Binding a Helical Face of a Winged Helix-Turn-Helix Protein

A surface that mixes polar and nonpolar groups poses a double problem: a binder must cover the hydrocarbon while replacing the hydrogen bonds that buried polar groups lose to water. The site on this winged helix-turn-helix domain-containing protein from Serratia fonticola is such a surface, a mostly helical stretch bearing hydroxyl, amide, aromatic and basic side chains. All structures and outcomes described here come from computation, and none has been measured.

The target sequence is: MEYIFNDSVIFKENEGLRYKNQSHAAIKLSVLQSGLLAEIIKAQSEPIHRDVLLDRVWERNSYPPSNSSLNHNVAFLRKSLKELGINDAIIAVHRLGFKLGGGG

The starting design, a 90-residue minibinder, is: SAQELAFKLFQALDEAKAKGRLSKKLRDEADGLLDVQVSIYEAIFEGRFQRFTPEEQRVFDKVQAGADDLSEAELQVIVAFFLKIKRAIQ

Backbone model:
Amino acid sequence: MEYIFNDSVIFKENEGLRYKNQSHAAIKLSVLQSGLLAEIIKAQSEPIHRDVLLDRVWERNSYPPSNSSLNHNVAFLRKSLKELGINDAIIAVHRLGFKLGGGG
Amino acid sequence: SAQELAFKLFQALDEAKAKGRLSKKLRDEADGLLDVQVSIYEAIFEGRFQRFTPEEQRVFDKVQAGADDLSEAELQVIVAFFLKIKRAIQ
Repeated sequence: MEYIFNDSVIFKENEGLRYKNQSHAAIKLSVLQSGLLAEIIKAQSEPIHRDVLLDRVWERNSYPPSNSSLNHNVAFLRKSLKELGINDAIIAVHRLGFKLGGGG
Repeated sequence: SAQELAFKLFQALDEAKAKGRLSKKLRDEADGLLDVQVSIYEAIFEGRFQRFTPEEQRVFDKVQAGADDLSEAELQVIVAFFLKIKRAIQ
């Protein structure tokens, strides 16, 4: 999948994060990080439950599911997008999971 | 790296919890970190909380080496470290 944040940063599931005006990735993403961001984007403005993310991303890719791994990778994605100028790209939804920020 | 250490520390708590090796008090304190865990990771990823006490350093070195036999006192060191961060970021 391909998605653009603020008309400036492109996510491409097999390539990672890059500026629109550059031909190669500024930040490469792991399989878990790419899958996680893709699932959050696919849900658009709707929150996606943490258990659904663990099933679709961790278990589907044969990784042991854990809340700590999920939270670690959410924090990594938020930091990575912030470094590229995209603030609040992923919003924590209390007692549920995460949703795509701002771009709805 | 600081990112890898933070992940391994939380992983050690999760493993101890799954194996029934946390006292009720320590499990309750560790569970109280869940709501702020992303914020804790973010603070660490930004370069905060990179200086450790001698006790923290000894425990964190054991975790980085893959130890699976942490005592309750050593697990308390990890929980206390994260609670310190939680208090600082609130």

The binder's second helix presents Gln37, Val38, Tyr41, Glu42, Phe45 and Glu46 to the target, and its first helix adds Phe7. Each trial makes substitutions in the incumbent, the best design so far, and is judged against it.

1. With Q37Y, the design is expected to be a much weaker binder. The binder's Gln37 hydrogen-bonds to target Ser68 and Asn71, whereas tyrosine only rests against Asn71. Binder Tyr41 also loses its bond to Ser68, and new bonds from binder Asp14 to that serine apparently do not compensate.

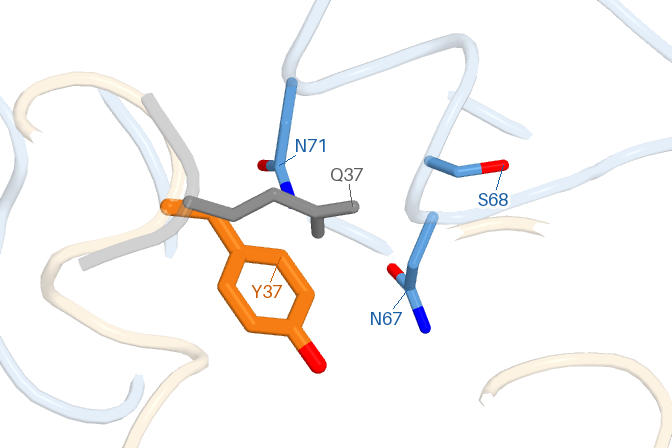
Q37Y is shown near target Asn67, Ser68 and Asn71, with the old side chain gray, the new one orange and the target's residues blue. Each close-up shows one of several predicted models, with close polar atoms joined by dashes; the text follows the consensus of the predictions, so the two can differ.

2. Q11D and L34A together give what is expected to be a weaker binder. Both positions are peripheral: Asp11 newly grazes target Ser68, and Ala34, like the leucine, only brushes target Asn71. Binder Phe45 loses contact with target Phe76, which may matter, but neither substitution can be singled out.

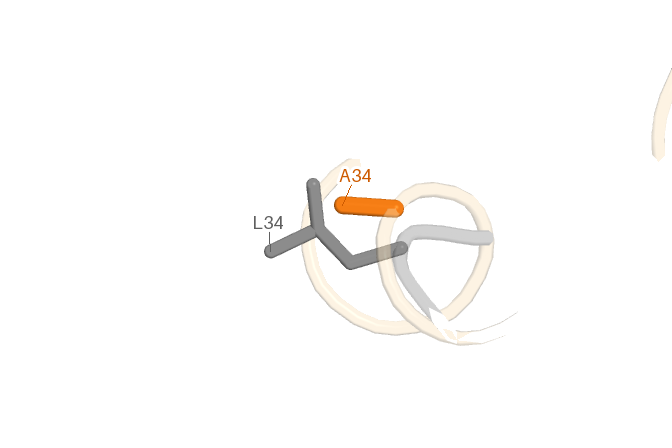
L34A is shown, with no target residue close enough to be drawn.

3. Combining F7T with V38F is expected to weaken binding greatly. In the incumbent, Phe7 lies against target Ser69 and His72, and Val38 sits among target Asn71, Val74, Ala75 and Phe98. The variant cannot be placed reliably, so lost coverage at the first position and crowding at the second are only possibilities.

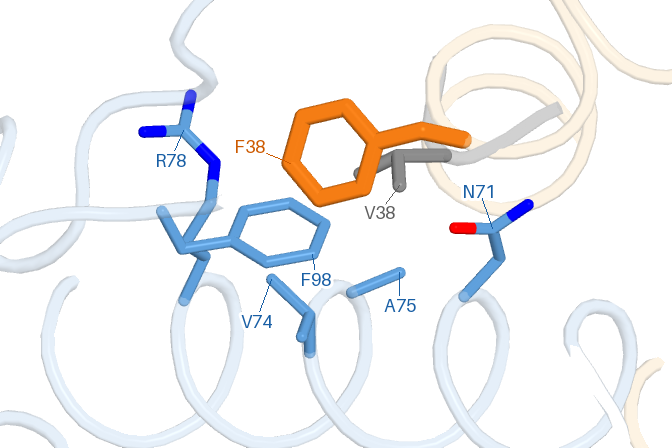
V38F is shown with target Asn71, Val74, Ala75, Arg78 and Phe98.

4. Q3M, F7M and F45K yield a design expected to be a far weaker binder, with no dependable binding arrangement. Gln3 only skims target His72, but Phe7 leans on it, and Phe45 covers target His72, Ala75, Phe76 and Lys79. Both binder rings are gone, and a lysine near Lys79 might add repulsion.

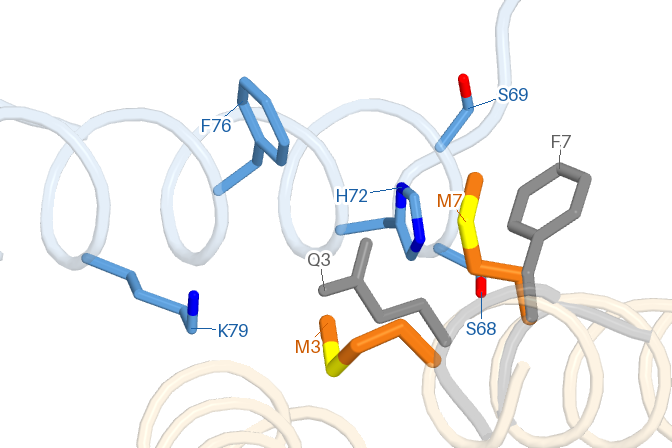
F7M and Q3M are shown with the variant laid onto the earlier design's pose, near target Ser68, Ser69, His72, Phe76 and Lys79.

5. For Y41F with E42V, the expectation is a much weaker binder. The pair removes the Tyr41 hydroxyl, a likely source of the hydrogen bond to target Ser68, and the Glu42 carboxylate that pairs with target Arg78. The variant's position is uncertain, and the two losses cannot be separated.

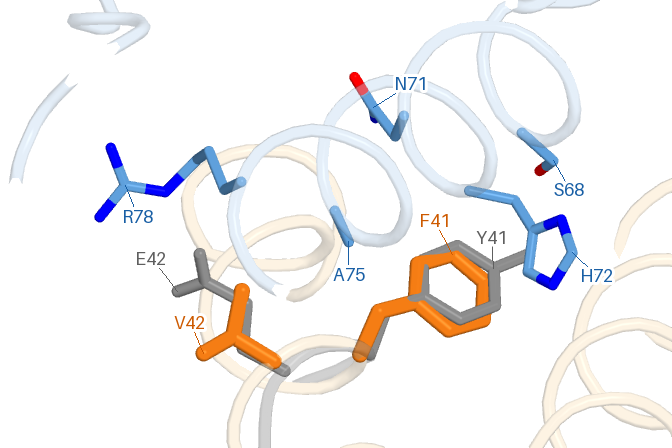
Y41F and E42V are shown with target Ser68, Asn71, His72, Ala75 and Arg78.

6. E42M with F45M is expected to make a far weaker binder. Met42 touches target Ala75, Arg78 and Lys79 but cannot form the salt bridge, while Met45 gives up target His72 and Phe76. Binder Gln37 and Tyr41 also lose their bonds to target Ser68. Flexible nonpolar chains seem a poor exchange for a charge and a ring.

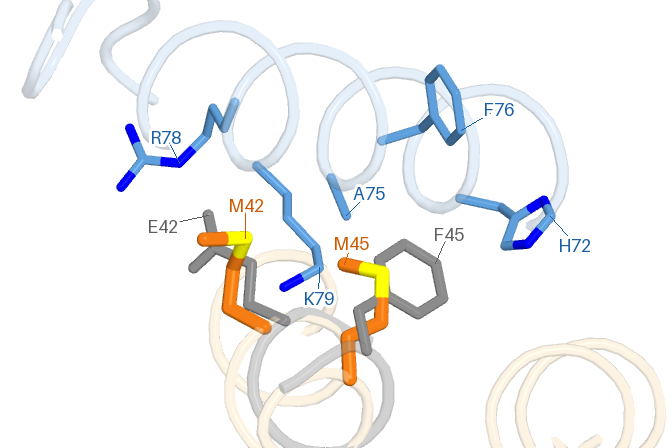
F45M and E42M are shown with target His72, Ala75, Phe76, Arg78 and Lys79.

7. The Q37R variant is expected to be a much weaker binder, and no credible complex emerges. Arginine is longer than glutamine, positively charged and unable to accept hydrogen bonds through its side chain, any of which could spoil the pairing with target Ser68 and Asn71.

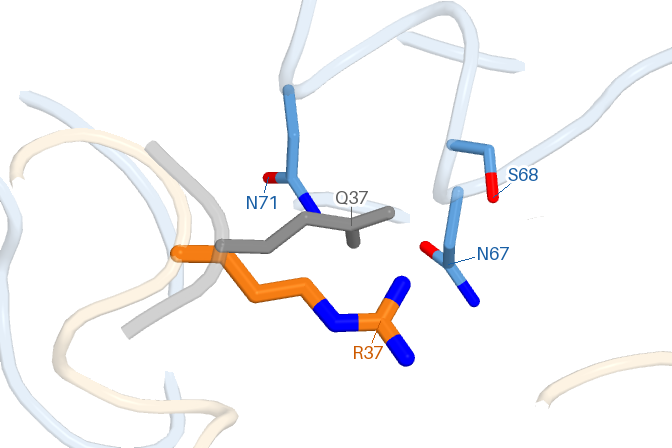
Q37R is shown with target Asn67, Ser68 and Asn71.

8. Q37N is expected to produce a far weaker binder. Asparagine keeps the amide but is one methylene shorter, so it may fall short of target Ser68 and Asn71. This remains an inference, because the variant finds no well-defined placement.

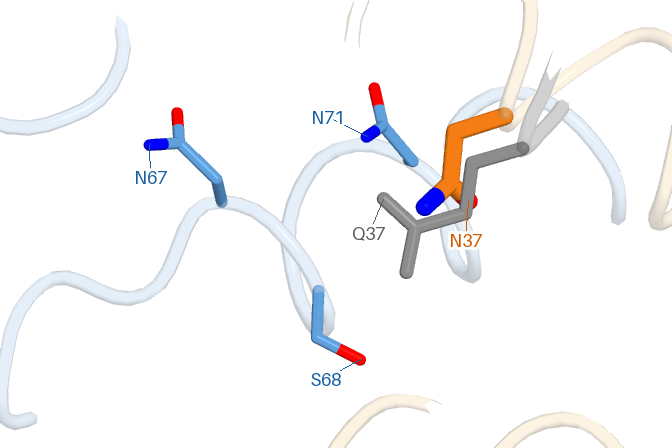
Q37N is shown with target Asn67, Ser68 and Asn71.

9. With Q3H, expected binding strength is about unchanged. Histidine hydrogen-bonds to and lies against target His72, which glutamine only skims, but binder Gln37 loses its hold on target Ser68. Gain and loss may cancel, and the starting design remains the incumbent.

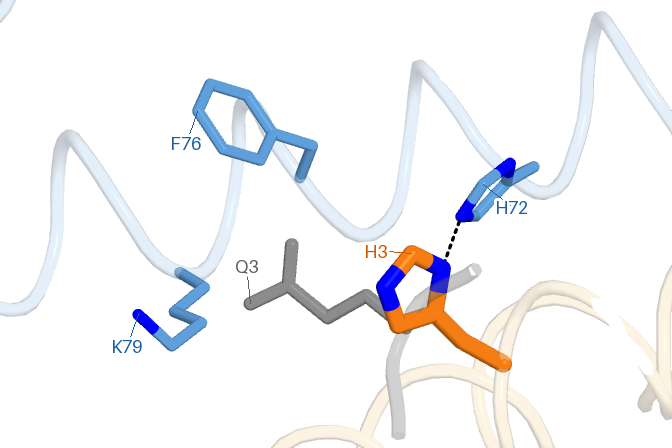
Q3H is shown with target His72, Phe76 and Lys79.

10. A design bearing F10T and E42W is expected to be a much weaker binder. Phe10 has only a glancing contact with target Ser68, though it may support the binder's fold, and tryptophan replaces the acidic partner of target Arg78 with neutral bulk. Without a trustworthy complex, the cause stays open.

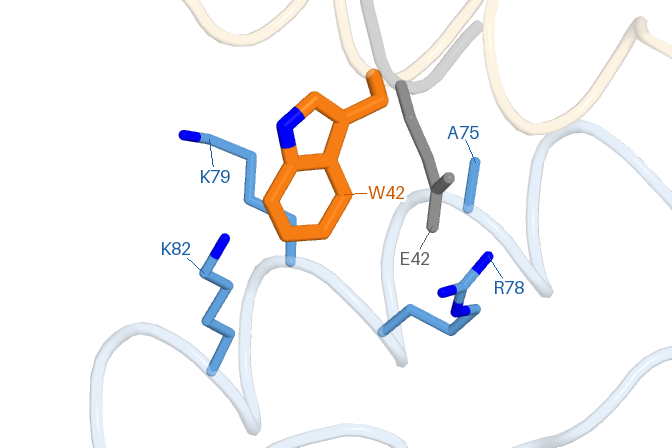
E42W is shown with target Ala75, Arg78, Lys79 and Lys82.

11. F7R gives an expected weaker binder. Arginine still reaches target His72 but leaves Ser69, suggesting that a long, charged chain covers this patch less well than phenylalanine does.

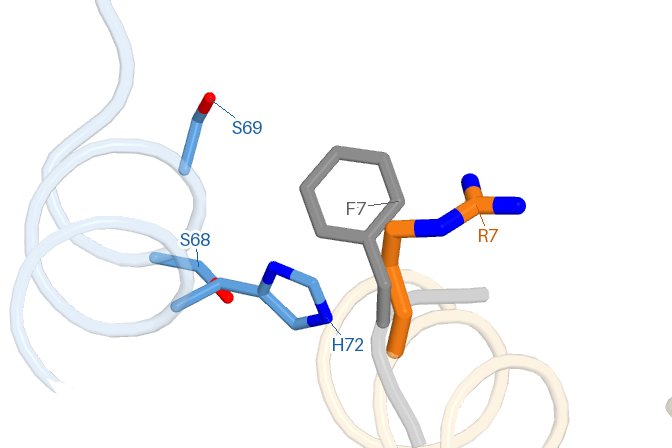
F7R is shown with target Ser68, Ser69 and His72.

12. With Q37F, a far weaker binder is expected. The ring cannot reproduce glutamine's hydrogen bonds to target Ser68 and Asn71, and the variant has no reliable placement. Taken with tyrosine, arginine and asparagine, this suggests that both the amide and its reach matter.

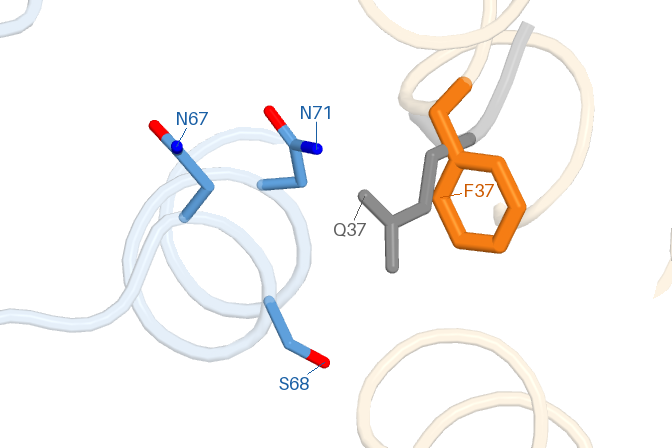
Q37F is shown with target Asn67, Ser68 and Asn71.

13. The V38I variant is expected to be a stronger binder and becomes the incumbent. Isoleucine keeps target Asn71 and Phe98 but drops Val74 and Ala75, so its own contacts do not explain the gain. The extra carbon may reseat the binder slightly: the Gln3 backbone now bonds to target His72, and Phe7 extends to target Ser68.

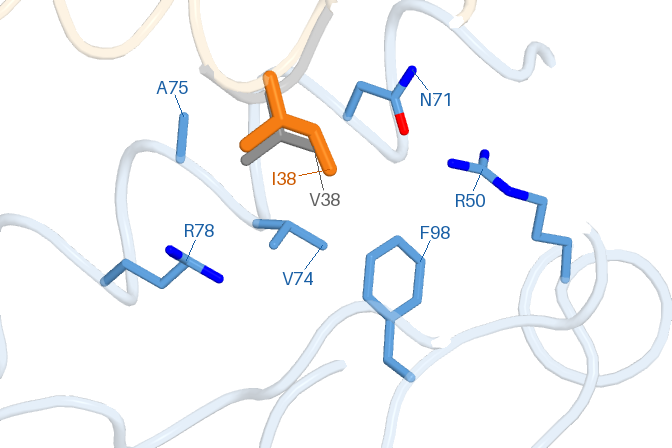
V38I is shown with target Arg50, Asn71, Val74, Ala75, Arg78 and Phe98.

14. F7E paired with F45L is expected to be a much weaker binder. Glu7 hydrogen-bonds to target His72 but abandons Ser68 and Ser69. Leu45 retains target Ala75, Phe76 and Lys79 but loses His72, as does the binder's Gln3 backbone. The new polar contact seems not to repay the lost coverage.

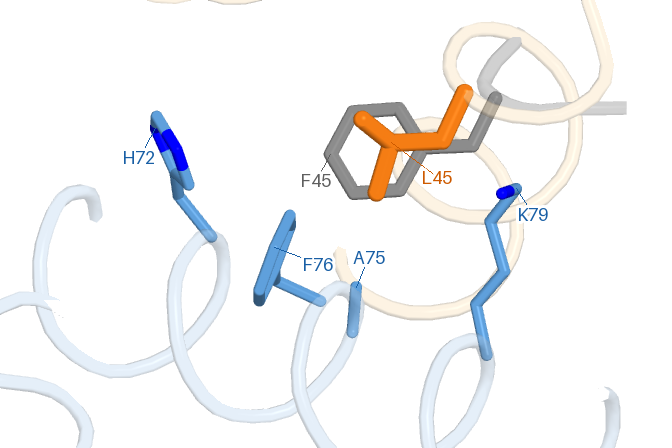
F45L is shown with target His72, Ala75, Phe76 and Lys79.

15. Q3E, S39E and D68S together are expected to make a stronger binder, and all are carried forward. Glu3 keeps the backbone bond to target His72, while binder positions 39 and 68 have no lasting contact before or after. The contacts offer no explanation, though added negative charge could suit this basic face.

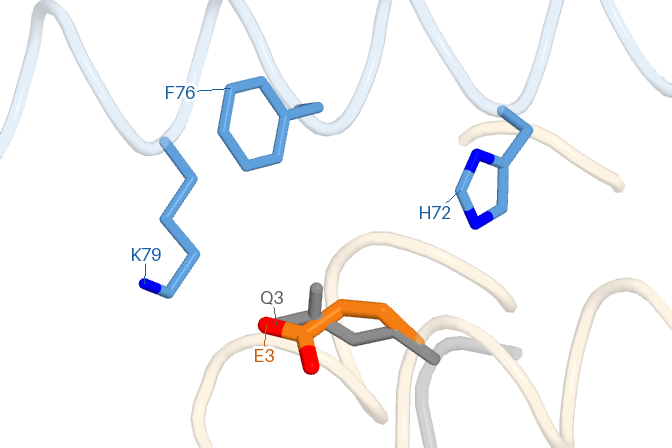
Q3E is shown with target His72, Phe76 and Lys79.

16. With E42Y and F45L, the design is expected to be a far weaker binder. Tyr42 lies against target Arg78 and Lys79 and hydrogen-bonds to Lys82, but forfeits the salt bridge. Leu45 again misses target His72, and the binder's Glu3 backbone lets go of it too. Either substitution could be responsible.

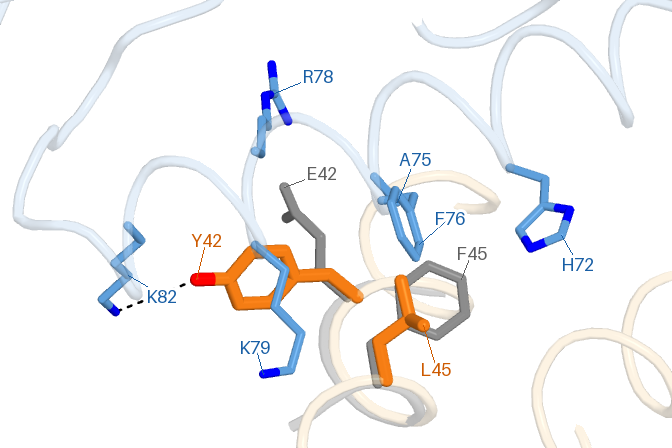
F45L and E42Y are shown with target His72, Ala75, Phe76, Arg78, Lys79 and Lys82.

17. F7L with A30F is expected to give a stronger binder, which takes over as incumbent. Leucine preserves the contacts with target Ser68, Ser69 and His72, so a ring appears unnecessary here. Position 30 stays clear of the target. Binder Asp14 gains a bond to Ser68, and Tyr41 shifts its bond to that serine's backbone. The credit cannot be divided between the substitutions.

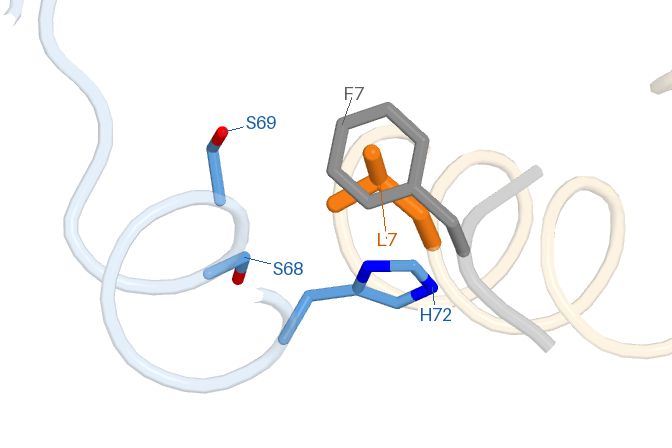
F7L is shown with target Ser68, Ser69 and His72.

18. After L7I, the design is expected to be a weaker binder. Isoleucine touches target His72 but neither serine, and binder Tyr41 loses both target Asn71 and its bond to the Ser68 backbone. Since the two residues are isomers, shape is the likely cause, with isoleucine branching nearer the backbone.

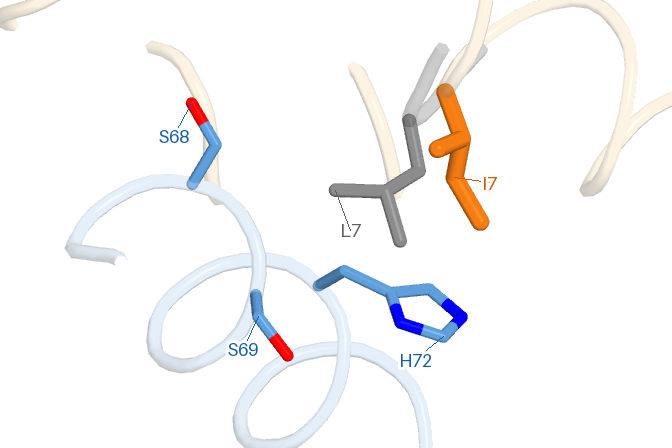
L7I is shown with target Ser68, Ser69 and His72.

The best design overall comes from trial 17 and carries Q3E, F7L, A30F, V38I, S39E and D68S. It is expected to be a much stronger binder than the starting design, and its interface is predicted with confidence.

Its sequence is: SAEELALKLFQALDEAKAKGRLSKKLRDEFDGLLDVQIEIYEAIFEGRFQRFTPEEQRVFDKVQAGASDLSEAELQVIVAFFLKIKRAIQ

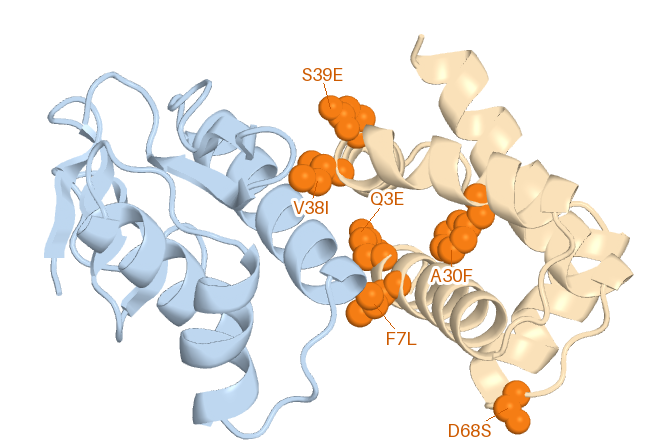
The whole final complex is shown with the target pale blue, the binder pale orange and the side chains that differ from the start as orange spheres.

Against this target, the predictions favor precise polar partners beside well-fitted hydrophobic side chains. The clearest preference is for glutamine at binder position 37, bonding to target Ser68 and Asn71, with binder Asp14 and Tyr41 also engaging Ser68. Position 38 favors isoleucine, which in the final complex meets target Asn71, Val74 and Phe98. Position 7 favors a nonpolar side chain, leucine or phenylalanine, that reaches the target's serines as well as His72. Tyr41, Glu42 opposite target Arg78, and Phe45 across target His72, Ala75, Phe76 and Lys79 appear worth keeping, although they are only ever replaced in combination with other changes. Position 3, which bonds through its backbone, is more tolerant. The predictions argue against shorter, basic or aromatic replacements at 37, charge or branching near the backbone at 7, and combinations that remove the acid at 42 or the ring at 45.